A glutamate on a helix of the target, kinase-associated lipoprotein B from Exiguobacterium, stands out at this site: the starting nanobody meets it with lysine, serine and the backbone of CDR3.

Target sequence: MNYIRFTYKTGKYFGRLFAERPQGLVVEVLAVEKHPTQGDLHQPNQVDVPLFHIRTALHQHEKITVSPSVVYAYDGEIPAYPDSLRQAFEKDVERLQNKNPQEDAFVRKCLENYKELETIYAKRWA

Starting nanobody: QVQLVESGGALVQPGGSLRLSCAASGFEVEFGNMRWYRQAPGKEREWVAGISGVLATIKYEDSVKGRFTISRDDARNTVYLQMNSLKPEDTAVYYCAKLSYDPSPEYGLYWGQGTQVTVSS

Computed backbone of the complex, before any changes:
Amino acid sequence: MNYIRFTYKTGKYFGRLFAERPQGLVVEVLAVEKHPTQGDLHQPNQVDVPLFHIRTALHQHEKITVSPSVVYAYDGEIPAYPDSLRQAFEKDVERLQNKNPQEDAFVRKCLENYKELETIYAKRWA
Amino acid sequence: QVQLVESGGALVQPGGSLRLSCAASGFEVEFGNMRWYRQAPGKEREWVAGISGVLATIKYEDSVKGRFTISRDDARNTVYLQMNSLKPEDTAVYYCAKLSYDPSPEYGLYWGQGTQVTVSS
């Protein structure tokens, strides 16, 4: 088995090596391990930013170039992409609800993003 | 923290109806993966129905389709199971459950205490 784990813009994925290029490794997404965090990558955990981004997970079979430093060999089994996306989504929603959303504006805004994300993902995980 | 309290179980005759309620606290059911399970005497606990997420995606075990309806009231933070056309084989303790992805190496369910449903003449 020639699977890898890798990180891309706060999301974590299972995948496979597709190609090597001078600027890095081209990797293919096979499943989602961890959903990307919401908001501005450059101002993490902040609500009062110019744009509070809705950040989607990468699609199955999407190819991206990443640094070798975020890529690790993985010799386990991986879930099917639809199941992996739903699990990563639900795990992040649970984590956010456990952080007392009534008293944390950032957490509340992240949960609002997950309402829209559920609509976006409905066809991906059906 | 997470609490689930079932109510509405009773003795009913075959063909009758019951509505079970599951009052939740410690999280918002709107975002939860919520389920009903049942356990008949001498049998393993089995999944009956589920409702999950903002879209309220619903699934049923085959033997209850058309007879049972799961729903929820997000404002009251409560999940319901409307049971119609009850049969003796529906006799069981019914449990409300919430899927949890706590950080241990295993995933689990938070459980309520259960409510007894008995279908008998």
């Amino acid at each position: 088995m020639n699977y890898i784990r890798f990180t891309y813009k706060t999301g974590k994925y299972f995948g496979r090596l597709f190609a090597e290029r001078p600027q890095g490794l081209v990797v293919e997404v096979l499943a989602v391990e961890k959903h990307p965090t919401q908001g501005d990558l450059h101002q993490p955990n902040q609500v009062d930013v110019p744009l509070f981004h809705i950040r989607t997970a990468l699609h199955q079979h999407e190819k991206i170039t990443v640094s070798p430093s975020v890529v690790y060999a993985y010799d386990g089994e991986i879930p099917a992409y639809p199941d992996s996306l739903r699990q990563a989504f639900e795990k992040d929603v649970e984590r956010l609800q456990n952080k007392n959303p009534q008293e944390d504006a950032f957490v509340r805004k992240c949960l609002e993003n997950y309402k829209e994300l559920e609509t976006i993902y409905a066809k991906r995980w059906a | 923290q997470v609490q689930l309290v079932e109510s509405g179980g009773a003795l009913v005759q075959p063909g009758g109806s019951l509505r079970l309620s599951c009052a939740a606290s410690g999280f918002e059911v709107e975002f939860g993966n919520m389920r009903w399970y049942r356990q008949a005497p001498g049998k393993e606990r089995e999944w009956v129905a589920g409702i999950s997420g903002v879209l309220a995606t619903i699934k049923y075990e085959d033997s209850v389709k058309g007879r049972f309806t799961i729903s929820r009231d997000d404002a009251r933070n409560t999940v319901y199971l409307q049971m119609n056309s009850l049969k003796p084989e529906d006799t069981a303790v019914y449990y409300c459950a919430k899927l949890s992805y706590d950080p241990s190496p295993e995933y689990g369910l938070y459980w309520g205490q259960g409510t007894q449903v008995t279908v008998s003449s």

All structures and binding effects here are computed, not measured. Residues are numbered sequentially along each chain, not by an antibody scheme. Each candidate makes one nanobody mutation in the running best, initially the starting design, and is carried forward only where stated.

## Candidate 1: D102P

Problem: Is the D102P variant going to bind the target worse?

Solution: Yes, it is predicted to be far worse. Asp102 in CDR3 only grazes the target's Glu94, yet with proline the nanobody cannot be placed reliably. Proline restricts the backbone and may distort the loop.

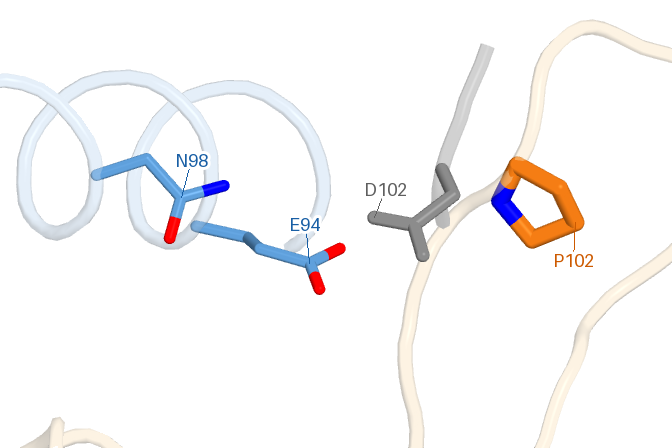
D102P is laid onto the earlier pose near target Glu94 and Asn98, with the old side chain gray, the new one orange and target residues blue. Throughout, dashed lines are the polar contacts of just the one model drawn; the description keeps to bonds found in a majority of the models.

## Candidate 2: Y110K

Problem: Does Y110K compromise recognition of the target?

Solution: No, predicted recognition is essentially unaffected. Tyr110 in CDR3 brushes the target's Glu94, and lysine finds no lasting partner, so little seems lost or gained.

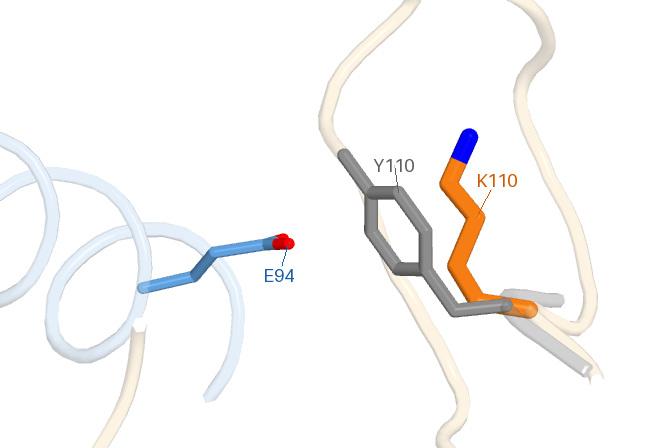
Y110K is shown with target Glu94.

## Candidate 3: E28Y

Problem: Is the E28Y variant predicted to be the better binder here?

Solution: No, it is predicted worse. Glu28 in CDR1 hydrogen-bonds to the target's Gln97, while tyrosine leaves the binding mode uncertain. A bulky neutral ring probably cannot reproduce the carboxylate's polar contact.

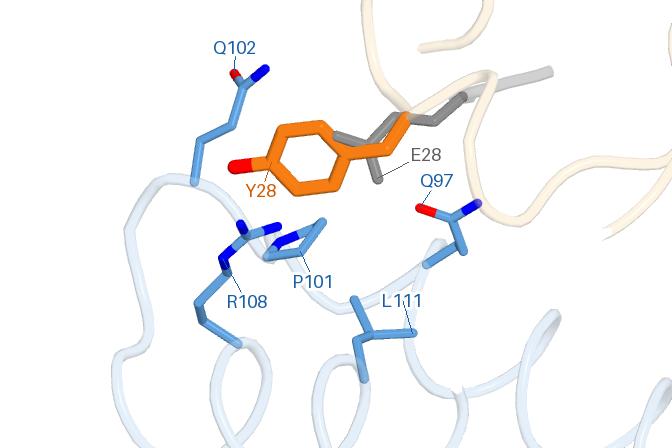
E28Y is shown among target Gln97, Pro101, Arg108 and Leu111.

## Candidate 4: F31I

Problem: With F31I, is binding to the target tightened or loosened?

Solution: Loosened, by the look of the prediction. Phe31 in CDR1 rests against the target's Val93, Gln97, Leu111 and Lys115; isoleucine yields no dependable arrangement. Though still hydrophobic, it may cover this patch less well than a ring.

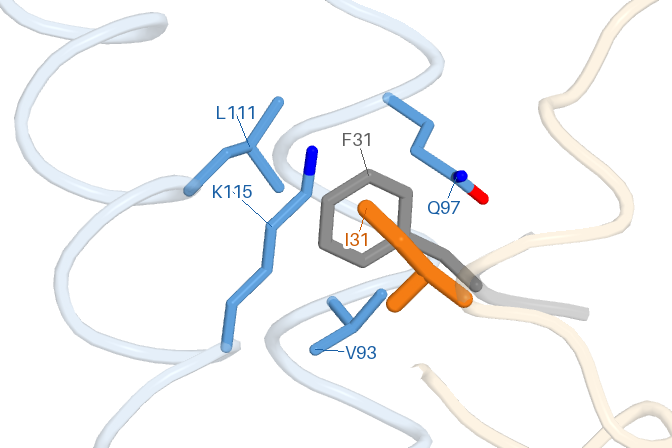
F31I is shown with target Val93, Gln97, Leu111 and Lys115.

## Candidate 5: Y101F

Problem: What verdict would you give Y101F for binding the target?

Solution: Unfavourable; predicted binding falls sharply. Tyr101 in CDR3 lies against the target's Gln87, Glu90 and Lys91, hydrogen-bonding to Glu90 and, through its backbone, to Glu94. Phenylalanine lacks only the hydroxyl, yet the complex becomes uncertain, which suggests that the bond to Glu90 matters greatly.

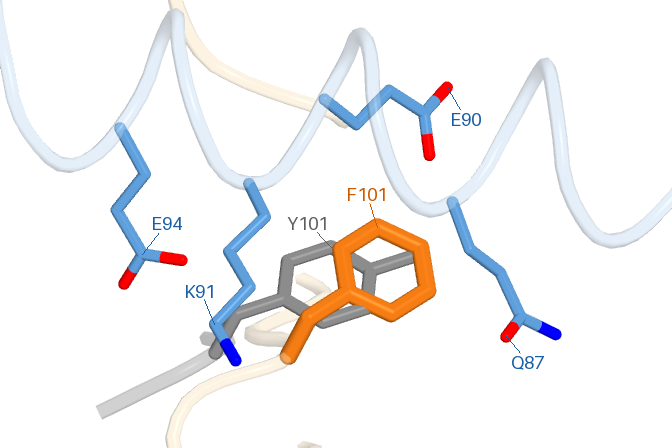
Y101F is shown with target Gln87, Glu90, Lys91 and Glu94.

## Candidate 6: Y110N

Problem: Is the Y110N variant going to bind the target worse?

Solution: Yes, it is modelled as worse. Tyr110 has only a marginal contact with the target's Glu94, but asparagine gives no trustworthy placement. The contacts do not explain why lysine is tolerated here and asparagine is not.

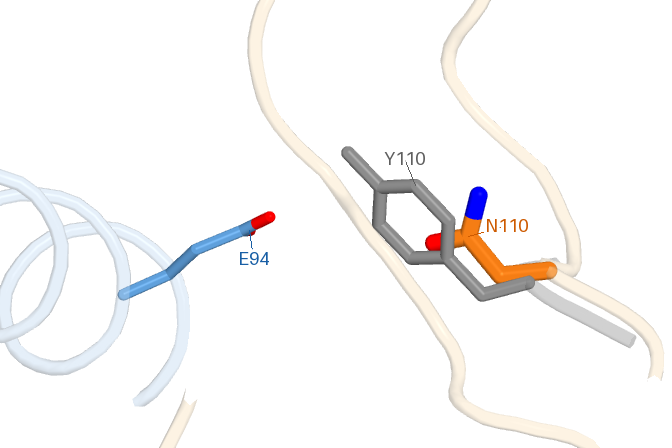
Y110N is shown with target Glu94.

## Candidate 7: L55V

Problem: Does L55V compromise recognition of the target?

Solution: Yes, predicted recognition is compromised. Leu55 in CDR2 leans on the target's Glu118 and hydrogen-bonds to it through the backbone. With valine the fit is unclear, perhaps because a shorter side chain that branches near the backbone cannot reach the same surface.

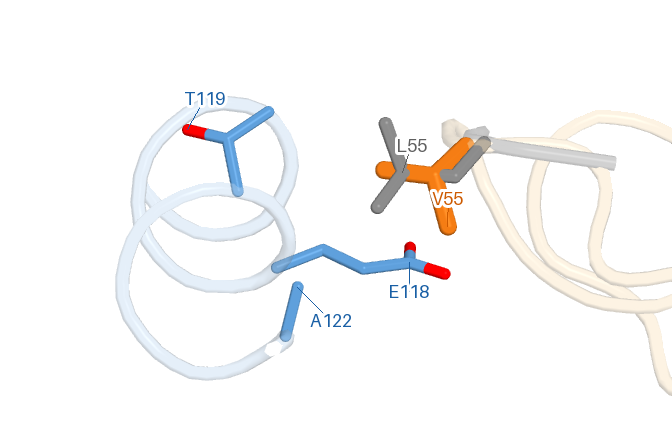
L55V is shown with target Glu118, Thr119 and Ala122.

## Candidate 8: Y101K

Problem: Is the Y101K variant predicted to be the better binder here?

Solution: No, it is predicted far worse. Lysine could in principle pair with the target's Glu90 or Glu94, but no convincing complex emerges. A flexible charged chain seems a poor substitute for the packing and hydrogen bonding of the nanobody's Tyr101.

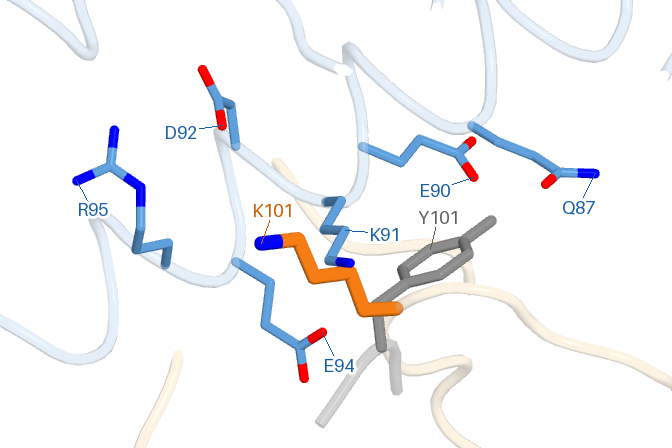
Y101K is laid onto the earlier pose near target Gln87, Glu90, Lys91 and Glu94.

## Candidate 9: F31D

Problem: With F31D, is binding to the target tightened or loosened?

Solution: Greatly loosened, according to the prediction. The ring that covers the target's Val93 and Leu111 is gone, and the nanobody's position is in doubt. Burying a small charged group against these hydrophobic residues is probably costly.

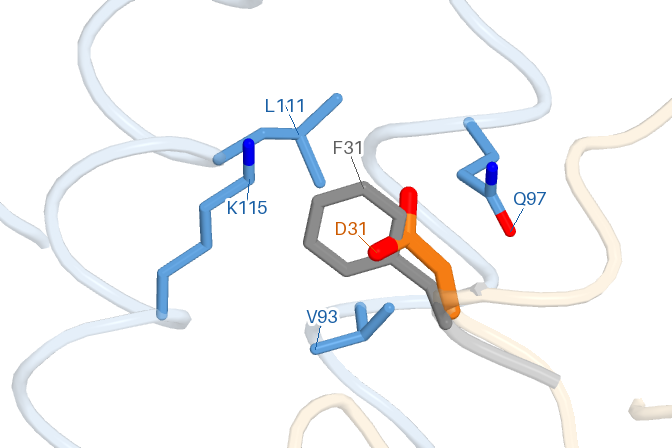
F31D is laid onto the earlier pose near target Val93, Gln97, Leu111 and Lys115.

## Candidate 10: F31V

Problem: What verdict would you give F31V for binding the target?

Solution: Unfavourable; computed binding drops steeply. Valine offers no reliable replacement for the ring's contacts around the target's Val93 and Leu111. It is smaller than isoleucine and its loss is larger, suggesting that size matters here alongside hydrophobicity.

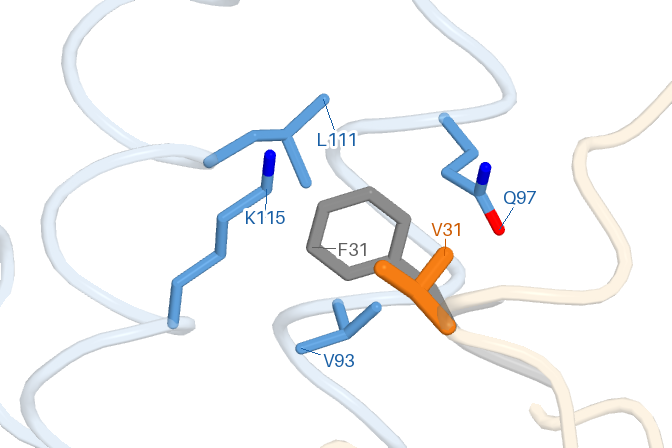
F31V is laid onto the earlier pose near target Val93, Gln97, Leu111 and Lys115.

## Candidate 11: V54E

Problem: Is the V54E variant going to bind the target worse?

Solution: Yes, it is expected to be far worse. Val54 in CDR2 sits against the target's Lys115, with a backbone hydrogen bond to Glu118. Glutamate leaves the docking unresolved; repulsion from Glu118 may outweigh any attraction to Lys115.

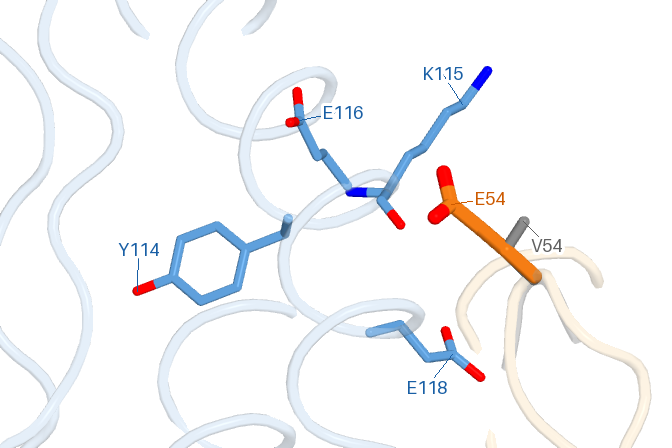
V54E is laid onto the earlier pose near target Tyr114, Lys115, Glu116 and Glu118.

## Candidate 12: N33Q

Problem: Does N33Q compromise recognition of the target?

Solution: No, predicted recognition improves, and N33Q joins the running best. Asn33 in CDR1 hydrogen-bonds to the target's Glu90, whereas glutamine packs against it. The extra methylene may give a snugger fit that is worth more than the lost bond.

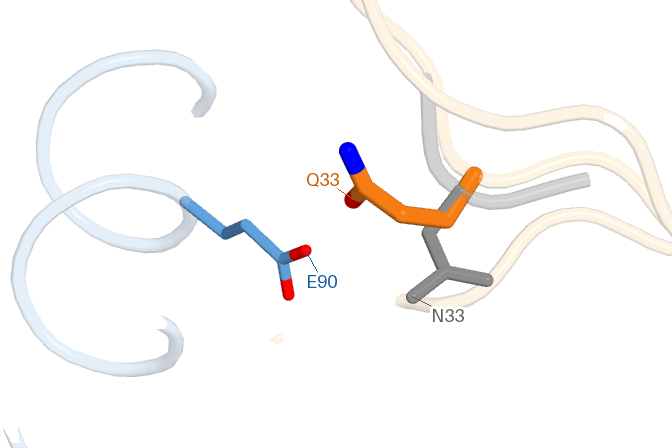
N33Q is shown with target Glu90.

## Candidate 13: L99K

Problem: Is the L99K variant predicted to be the better binder here?

Solution: Yes, it is predicted far better, and L99K is carried forward with N33Q. Leu99 in CDR3 scarcely reaches the target's Glu90 and Glu94, while lysine forms a salt bridge with Glu90. The gain probably comes from giving an underused position a charge that complements this acidic stretch.

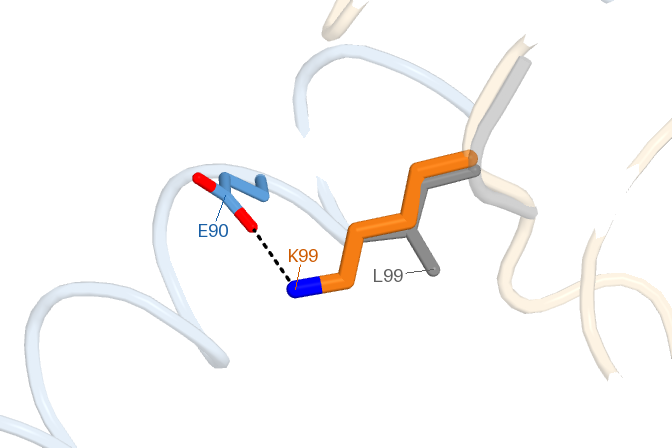
L99K is shown with target Glu90.

## Candidate 14: S100G

Problem: With S100G, is binding to the target tightened or loosened?

Solution: Much loosened, as modelled. Ser100 in CDR3 hydrogen-bonds to the target's Glu94, and with glycine no clear binding geometry remains. Glycine removes the hydroxyl and may also make the loop too flexible.

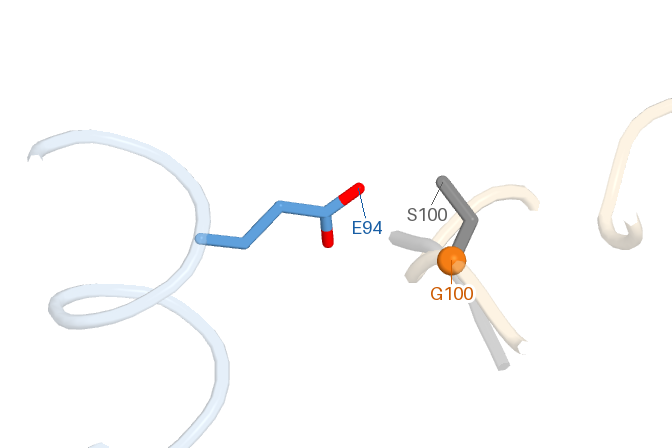
S100G is shown with target Glu94.

## Candidate 15: G53R

Problem: What verdict would you give G53R for binding the target?

Solution: Unfavourable; predicted binding goes far down. Gly53 in CDR2 just skims the target's Glu118, and arginine produces no credible complex despite its complementary charge. There may be too little room, or the loop may need glycine's backbone freedom.

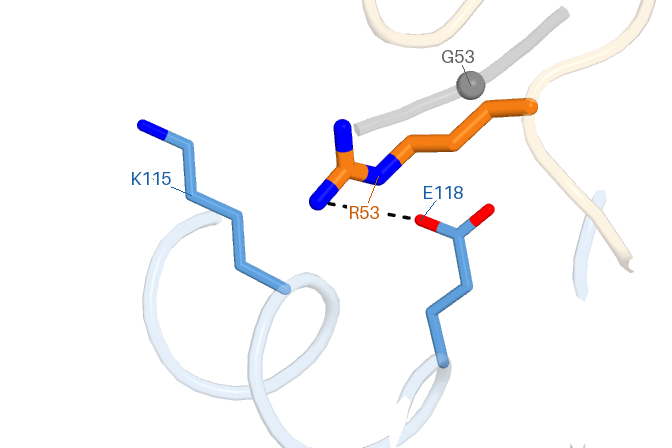
G53R is shown with target Lys115 and Glu118.

## Candidate 16: V54H

Problem: Is the V54H variant going to bind the target worse?

Solution: No, it is predicted better, so the running best gains V54H. Like valine, histidine lies against the target's Lys115 and makes a backbone hydrogen bond to Glu118. Its ring may offer a broader surface, but the unchanged contacts do not settle the reason.

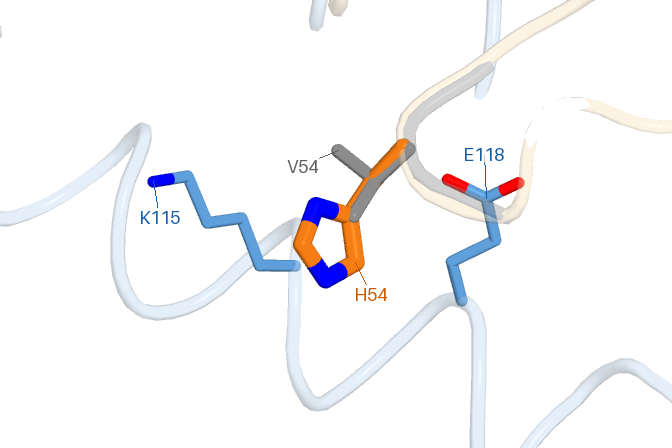
V54H is shown with target Lys115 and Glu118.

## Candidate 17: H54E

Problem: Does H54E compromise recognition of the target?

Solution: Yes, modelled recognition is severely compromised. Histidine's contacts with the target's Lys115 and Glu118 give way to an ill-defined interface. As with V54E, a negative charge near Glu118 is a plausible cause.

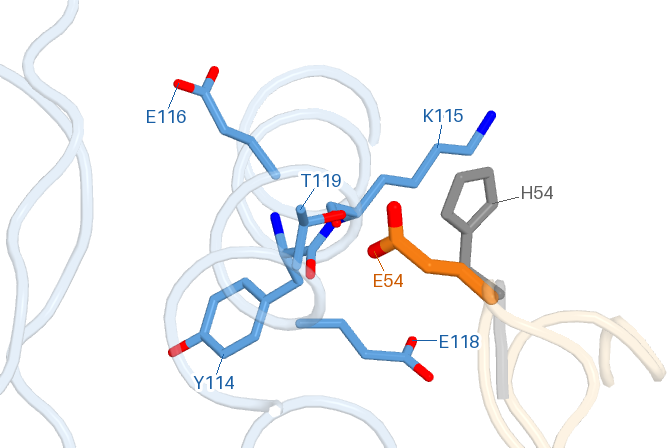
H54E is laid onto the earlier pose near target Tyr114, Lys115, Glu116 and Glu118.

## Candidate 18: D102A

Problem: Is the D102A variant predicted to be the better binder here?

Solution: No, it is predicted comparable, so the nanobody keeps Asp102. That aspartate now lies near the like charge of the target's Glu94, which alanine hardly contacts. Removing the charge changes little, suggesting that the earlier loss with proline comes from the backbone.

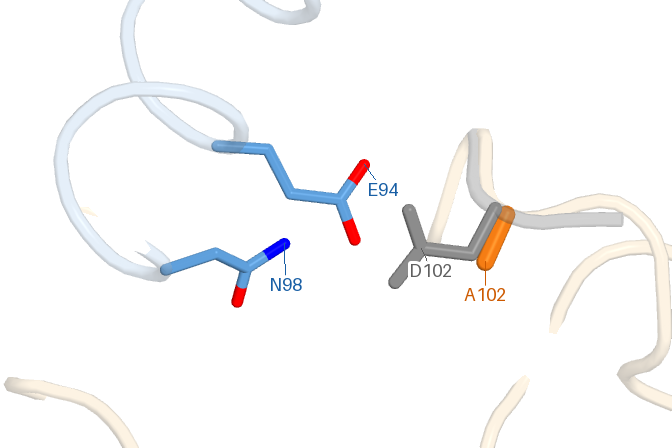
D102A is shown with target Glu94 and Asn98.

## What the predictions favour

The best design overall is N33Q+V54H+L99K, predicted to bind far better than the start, with a confidently modelled interface.

Final nanobody: QVQLVESGGALVQPGGSLRLSCAASGFEVEFGQMRWYRQAPGKEREWVAGISGHLATIKYEDSVKGRFTISRDDARNTVYLQMNSLKPEDTAVYYCAKKSYDPSPEYGLYWGQGTQVTVSS

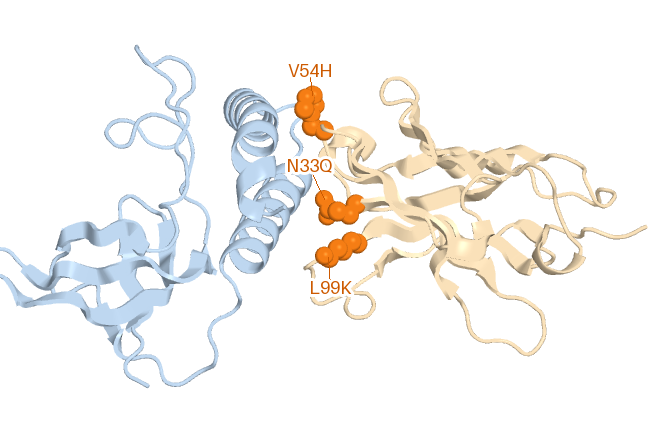
The whole final complex shows the target pale blue, the binder pale orange and the side chains that differ from the start as orange spheres.

Against the target's acidic Glu90 and Glu94, the predictions favour well-placed positive charges and hydroxyls. In the nanobody, Lys99 pairs with the first and Lys98 with the second, Ser100 and Tyr101 supply hydrogen bonds, and Gln33 and the tyrosine ring add packing.

Over the target's Val93 and Leu111, they favour a large aromatic side chain at nanobody position 31. Nearby, the nanobody's Glu28 and Glu30 form salt bridges with the target's Arg108 and Lys115 respectively, and Glu28 also hydrogen-bonds to the target's Gln97. Facing the target's Lys115 and Glu118, CDR2 fares best with Gly53, His54 and Leu55.

For the nanobody, the predictions argue against shrinking Phe31 or Leu55, removing the hydroxyl of Ser100 or Tyr101, and placing tyrosine at 28, glutamate at 54, proline at 102 or asparagine at 110. They favour added positive charge where it forms a salt bridge, as at 99, and disfavour it in place of Gly53 or Tyr101.